Q: The surface covered here is a largely helical patch, with an adjoining loop, on an ArsR family transcriptional regulator from Sphingomonadales. The binder is a nanobody, and both chains are numbered sequentially, without an antibody numbering scheme.

Target sequence: MIPPLALPIVRRAILDLLEEIGGEHNHDTLTLQLRSLGHRVAARDVAEQLLWLGGAGLVHAEALGPYTVARVLADGRDVATGQLTVEGVSRHRTGD

Starting nanobody: EVQLVESGGGLVQAGGSLRLSCVASGISLANDLLAWYRQPPGNERDWVATIEDDKTYYADSVKGRFTVSRDNAKNTLYLQMNSLEPEDTATYYCWDVNNRIWGQGTLVTVSS

Co-folded model of the target and the binder:
Amino acid sequence: MIPPLALPIVRRAILDLLEEIGGEHNHDTLTLQLRSLGHRVAARDVAEQLLWLGGAGLVHAEALGPYTVARVLADGRDVATGQLTVEGVSRHRTGD
Amino acid sequence: EVQLVESGGGLVQAGGSLRLSCVASGISLANDLLAWYRQPPGNERDWVATIEDDKTYYADSVKGRFTVSRDNAKNTLYLQMNSLEPEDTATYYCWDVNNRIWGQGTLVTVSS
Repeated sequence: MIPPLALPIVRRAILDLLEEIGGEHNHDTLTLQLRSLGHRVAARDVAEQLLWLGGAGLVHAEALGPYTVARVLADGRDVATGQLTVEGVSRHRTGD
Repeated sequence: EVQLVESGGGLVQAGGSLRLSCVASGISLANDLLAWYRQPPGNERDWVATIEDDKTYYADSVKGRFTVSRDNAKNTLYLQMNSLEPEDTATYYCWDVNNRIWGQGTLVTVSS
């Protein structure tokens, strides 16, 4: 379970990866990449955050059997690149 | 200069094999999470395979046919593709997660 204080940071990291890679990604592959980047996340938590980001209009997220898949939307790209701020998602570091 | 360069693509008949290489310069691939992605013509990028140290992971569509590996001495990531199908036609990209760097891609065309 991701600590509540870490949720906005993990959500931003997800958006950053989706914007960089493009296309559709499942939660398992995103979890490996998030862990490699230093985030302490479980695959179930990542699937849950993809659905949260979908509800926020930042990604298109879909549960497909055992997989949750997502593709970034325009607003999600704007949040990732710092053009939009959304409550519940960490913004760029101060000084950027 | 930091870059990843893929090679080994080409035209092959269904059932054939190809080996793709991704050579890194300016960075070391050792200890990085590395992946192959592919982009079929007119479609978005799809995940193919990932390697983390000695552990390998594959998309269901390629499992049993493709093998990802690396040679740290040559600073090279490999993708061995066997039993190729027309659906494997795509531009193949290597991805270094830790450095967030893509290669330029190598085209694989599988004819029926």

How do they meet?

A: The structures and outcomes here are computed, so they are plausible but unconfirmed by experiment. The binder's L33 and Y57 rest on target L32, while its V97 lies against target Q33 and L37. Binder Y37, W95 and W102 gather around target I21. Hydrogen bonds reach target E20, G23, Q33 and S36.

Q: The first step is W95→E, in CDR3. What happens?

A: It is predicted to be strongly deleterious. The tryptophan lies against target E20 and I21 and hydrogen-bonds to Q33, whereas the variant has no reliable placement. Glutamate probably offers I21 too little nonpolar surface, and it would bring a negative charge near E20. The starting design remains the baseline.

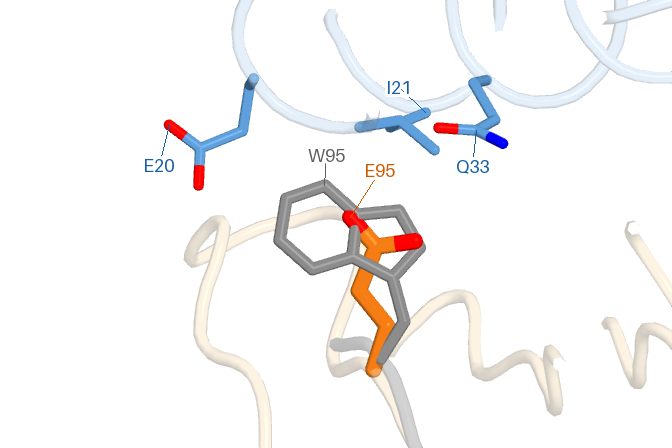
W95→E overlaid on the earlier pose near target E20, I21 and Q33, with the old side chain gray, the new one orange and target residues blue. These views use one predicted model apiece and draw its polar contacts as dashes; the text counts only contacts that most of the models share.

Q: What about L33→Y, in CDR1?

A: Predicted binding is reduced, so the edit is set aside. Leucine touches target L32, Q33 and S36, but with tyrosine the complex becomes uncertain. The larger ring may be hard to accommodate among its present neighbours.

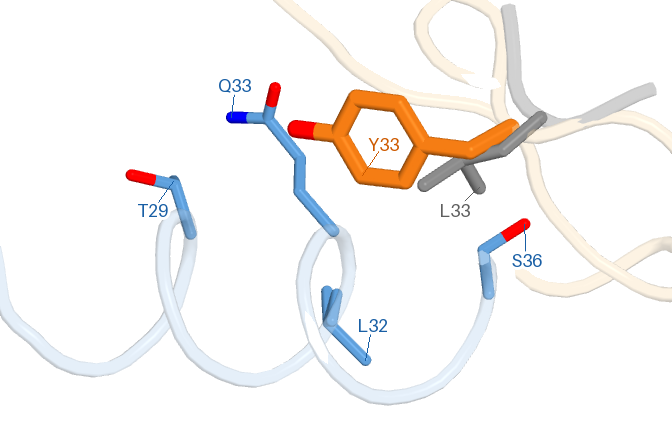
L33→Y beside target T29, L32, Q33 and S36.

Q: And Y57→E + V97→T, in CDR2 and CDR3?

A: The pair scores below the baseline and is dropped. No dependable pose shows what replaces the tyrosine's contact with target L32, or the valine's with Q33 and L37. Both edits add polarity, and either could be responsible.

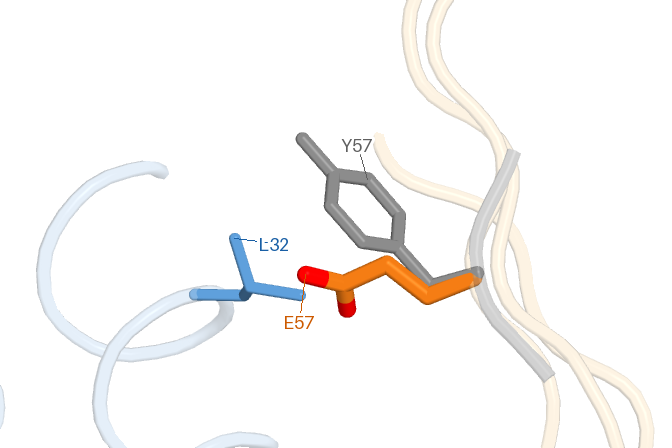
Y57→E overlaid on the earlier pose near target L32.

Q: What does V97→T do alone?

A: It is predicted to be neutral, and the baseline stays. Threonine is shaped like valine and still meets target Q33 and L37, although hydrogen bonds from binder Y37 to target Q33 and binder W102 to target E20 disappear. This points to Y57→E as the previous step's liability, perhaps because a carboxylate suits a leucine surface poorly.

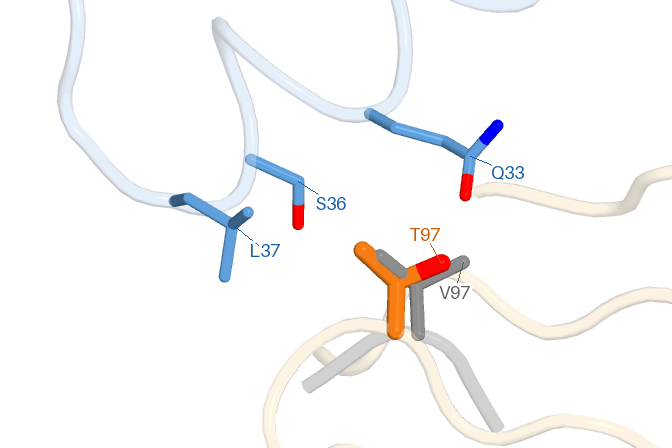
V97→T beside target Q33, S36 and L37.

Q: How does V97→G + R100→K fare, both in CDR3?

A: It is predicted to bind far more weakly and is discarded. The model cannot settle on a pose. Glycine removes the side chain covering target Q33 and L37, while the arginine only grazes target D16, L17, E20 and L37. That makes glycine the likelier cause, though the edits are not separated.

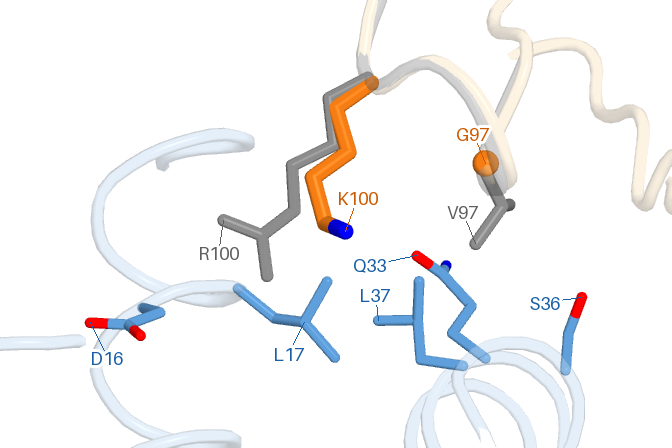
V97→G + R100→K overlaid on the earlier pose near target D16, L17, Q33, S36 and L37.

Q: Next is L33→Y + E52→Q, in CDR1 and CDR2.

A: This is expected to enhance affinity, and both edits enter the baseline. The tyrosine lies on target L32 and Q33, giving up leucine's contact with S36. The glutamine brushes target L32, as glutamate does, and also S36. Binder Y37 loses its hydrogen bond to target Q33. Since L33→Y alone is unfavourable, E52→Q seems to make the difference, perhaps by removing a charge near L32. The contacts themselves explain little.

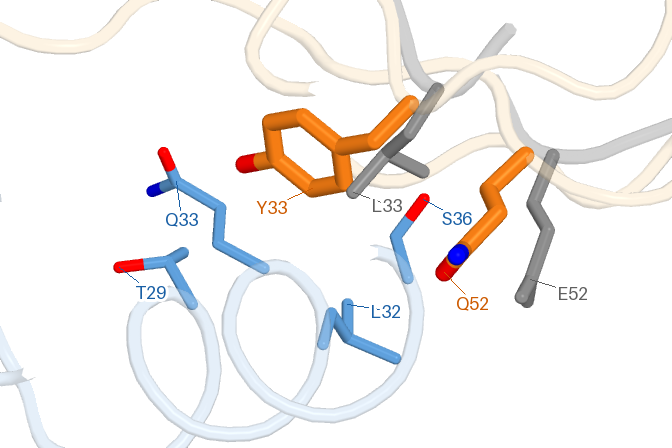
L33→Y + E52→Q beside target T29, L32, Q33 and S36.

Q: What follows from V97→K?

A: Predicted binding is sharply reduced, and valine stays. Lysine keeps the contact with target L37 but loses Q33, and the binder shifts. Its Y33 slides from target L32 and Q33 to S36 and L37, and its Y37 leaves target H25. A long, charged side chain apparently fits badly here.

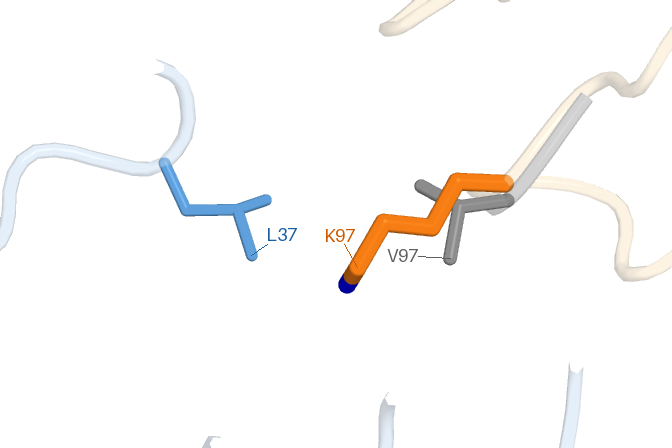
V97→K near target L37, with the old binder overlaid on the new pose.

Q: And N98→F + R100→G, in CDR3?

A: The pair scores far below the baseline and is not kept. No convincing complex emerges. The asparagine hydrogen-bonds to both the backbone and side chain of target S36, which a phenyl ring cannot do. Glycine also removes the arginine's light contacts and may loosen the loop, so the cause is unresolved.

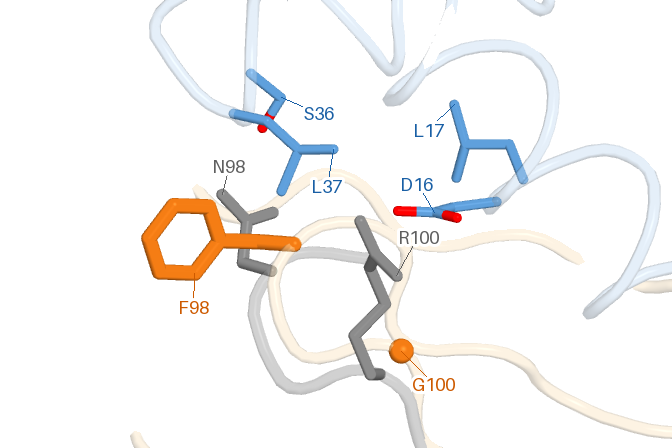
N98→F + R100→G overlaid on the earlier pose near target D16, L17, S36 and L37.

Q: What comes of Y57→D + V97→L?

A: Together they are expected to reduce affinity greatly, so neither is retained. Aspartate hardly reaches target L32, while leucine preserves valine's contacts with Q33 and L37. Binder Y37 and Q52 gain hydrogen bonds to target Q33 and S36 respectively, but binder W95 loses its bond to Q33 and Y37 leaves target H25. Uncovering L32 is a plausible cost, though leucine's extra bulk may contribute.

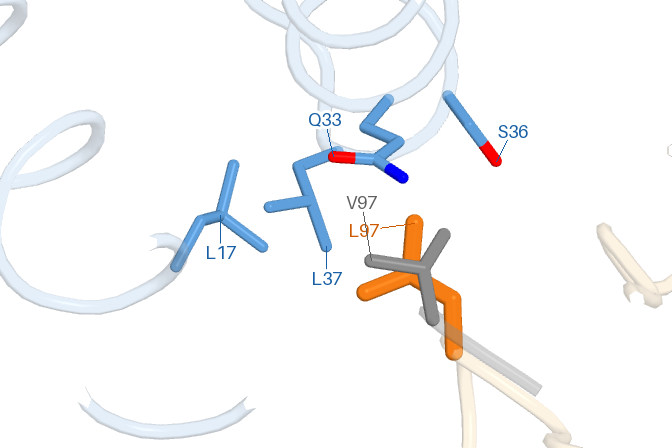
V97→L beside target L17, Q33, S36 and L37.

Q: Consider Y33→E + Y57→R.

A: This is predicted to be highly deleterious, and the baseline holds. Both tyrosines rest on target L32, and without them the binder's position is uncertain. Charged groups are probably poor cover for that hydrophobic side chain.

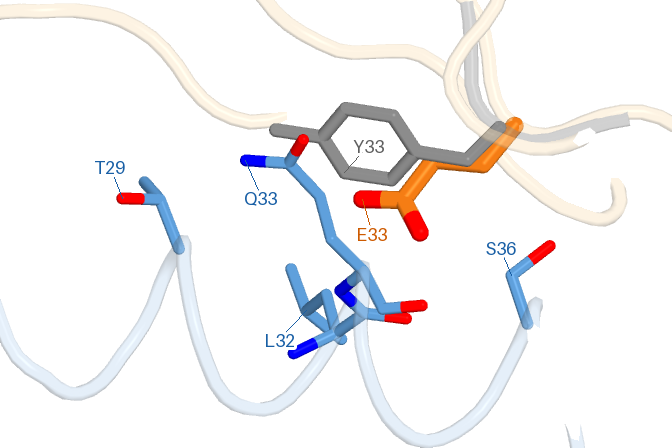
Y33→E overlaid on the earlier pose near target T29, L32, Q33 and S36.

Q: And Y33→F + Y57→D?

A: The variant is predicted to bind much more weakly and is left behind. It has no trustworthy pose. Phenylalanine keeps a ring that could meet target L32 and Q33, so suspicion falls on the aspartate, which also appears in an earlier unfavourable pair. A role for the lost hydroxyl at binder position 33 cannot be excluded.

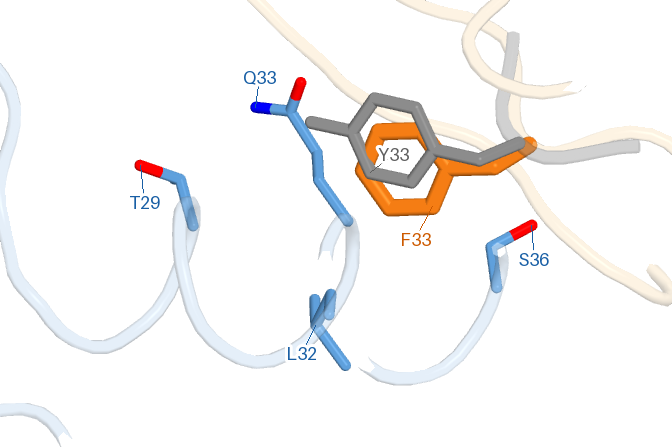
Y33→F beside target T29, L32, Q33 and S36.

Q: What about Q52→F + N98→E?

A: Predicted binding is greatly reduced, so the baseline is unchanged. The model finds no clear arrangement. Glutamate is longer than asparagine and its side chain cannot donate a hydrogen bond to the backbone of target S36. Phenylalanine replaces a glutamine that only skims target L32 and S36, and its own effect cannot be read from this pair.

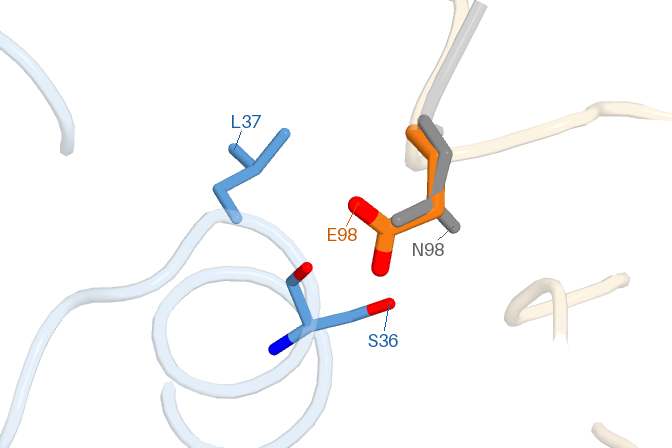
N98→E overlaid on the earlier pose near target S36 and L37.

Q: How about V97→G + N98→D?

A: It scores well below the baseline, by a large margin, and is rejected. Again the pose is undetermined. Glycine would uncover target Q33 and L37, while aspartate keeps asparagine's size but lacks its donor for target S36. Either loss could matter.

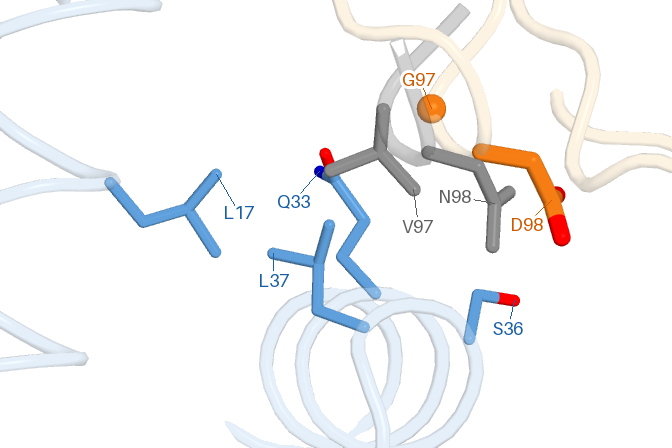
V97→G + N98→D beside target L17, Q33, S36 and L37.

Q: Now Y57→I + R100→L?

A: The combination is expected to reduce affinity severely and is not adopted. Without a reliable complex, the reason is unclear. Isoleucine is nonpolar, but its branch near the backbone may fit target L32 poorly. Leucine, meanwhile, removes a positive charge near the target's acidic D16 and E20.

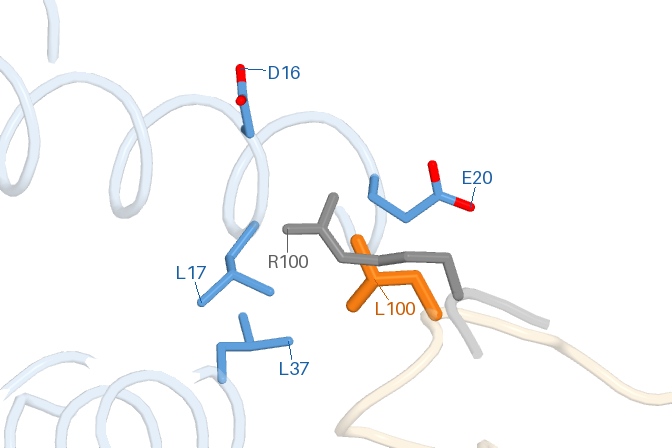
R100→L overlaid on the earlier pose near target D16, L17, E20 and L37.

Q: What is the result of Q52→F + V97→T?

A: This pair is predicted to be beneficial and becomes the baseline. Phenylalanine settles against target L32, R35 and S36, where glutamine makes only glancing contact. Threonine keeps valine's contacts and adds a hydrogen bond to target Q33. Elsewhere, binder W102 bonds to the backbone of target E20, while binder W95 loses contact with that residue. V97→T alone is neutral on the starting design, which suggests a role for the ring, but neither edit is isolated on this baseline.

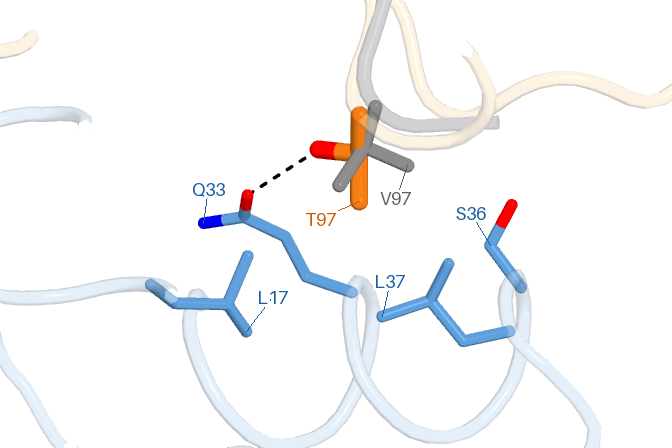
V97→T beside target L17, Q33, S36 and L37.

Q: And W95→Y?

A: It is predicted to bind more weakly, so tryptophan stays. Tyrosine touches target E20 but loses the contact with I21 and the hydrogen bond to Q33. Binder W102 also loses its bond to the E20 backbone. Taken with W95→E, this suggests that the broad indole ring is what suits I21.

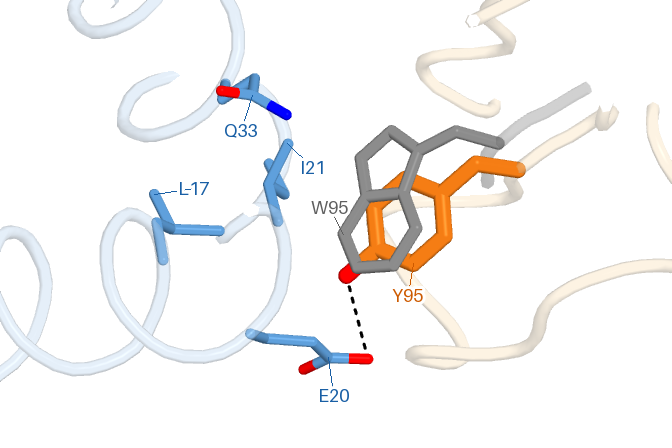
W95→Y beside target L17, E20, I21 and Q33.

Q: What does Y57→L do?

A: Predicted binding is improved, and leucine joins the baseline. Tyrosine meets only target L32, whereas leucine also nestles against D28 and T29. That closer fit seems to outweigh several costs: binder K55 approaches the like-charged target R35, and hydrogen bonds from binder W95 to target Q33 and binder W102 to target E20 are lost.

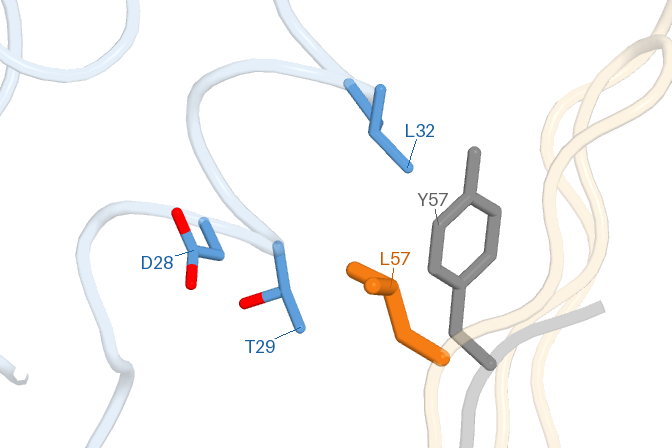
Y57→L beside target D28, T29 and L32.

Q: And F52→W + L57→G?

A: The variant scores far below the baseline, and neither edit is kept. Tryptophan still touches target R35 and S36 but leaves L32, and glycine makes no lasting contact. Binder W95 regains its hydrogen bond to target Q33, evidently without compensating. Both edits strip cover from L32, the likely reason for the drop.

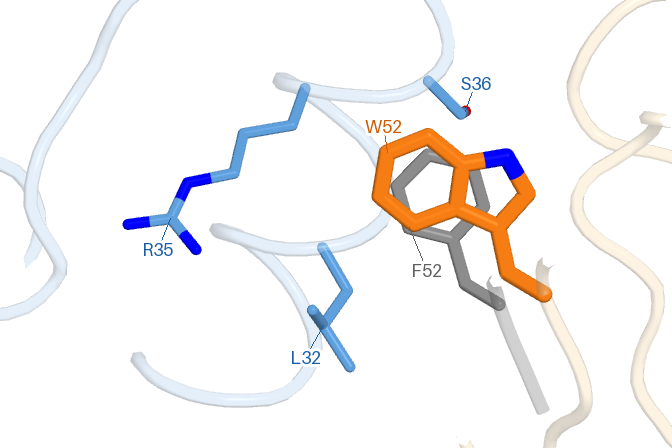
F52→W beside target L32, R35 and S36.

Q: Which design comes out best overall?

A: The one carrying L33→Y + E52→F + Y57→L + V97→T, with position 52 passing through glutamine. It is predicted to bind far more tightly than the start, with a confidently modelled interface.

Final nanobody: EVQLVESGGGLVQAGGSLRLSCVASGISLANDYLAWYRQPPGNERDWVATIFDDKTLYADSVKGRFTVSRDNAKNTLYLQMNSLEPEDTATYYCWDTNNRIWGQGTLVTVSS

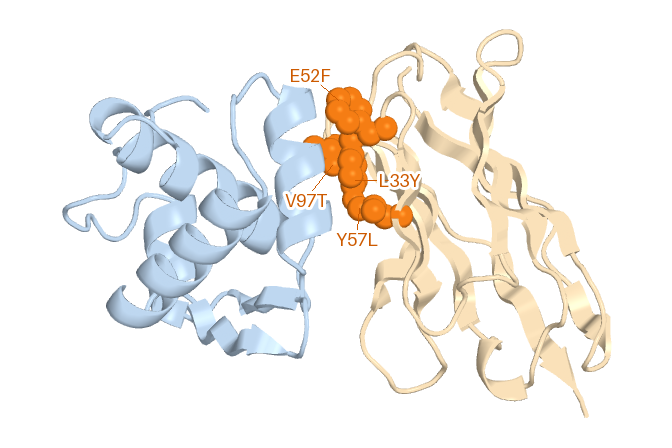
The final complex, with the target pale blue, the binder pale orange and side chains that differ from the start as orange spheres.

Q: What does this target want from a binder?

A: The predictions favour uncharged, well-fitted cover for target L32, supplied by binder Y33, F52 and L57. Fit and context matter, since Y33 is unfavourable while position 52 is glutamate. Target I21 is enclosed by the binder's aromatic Y37, W95 and W102, with tryptophan preferred at 95.

Binder position 97 suits a compact valine or threonine against target Q33 and L37. Binder N98 donates a hydrogen bond to the backbone of target S36 and appears worth keeping, though it is only ever edited in pairs. The final model also has salt bridges from binder R100 to target E20 and binder E44 to target R71, and a hydrogen bond from binder D60 to target Y67.

The predictions disfavour variants with charge at binder positions 33, 57, 95, 97 or 98, or with glycine replacing a contacting side chain, though much of that evidence comes from paired edits. Keeping the target's hydrophobic residues covered appears to matter more than preserving every hydrogen bond.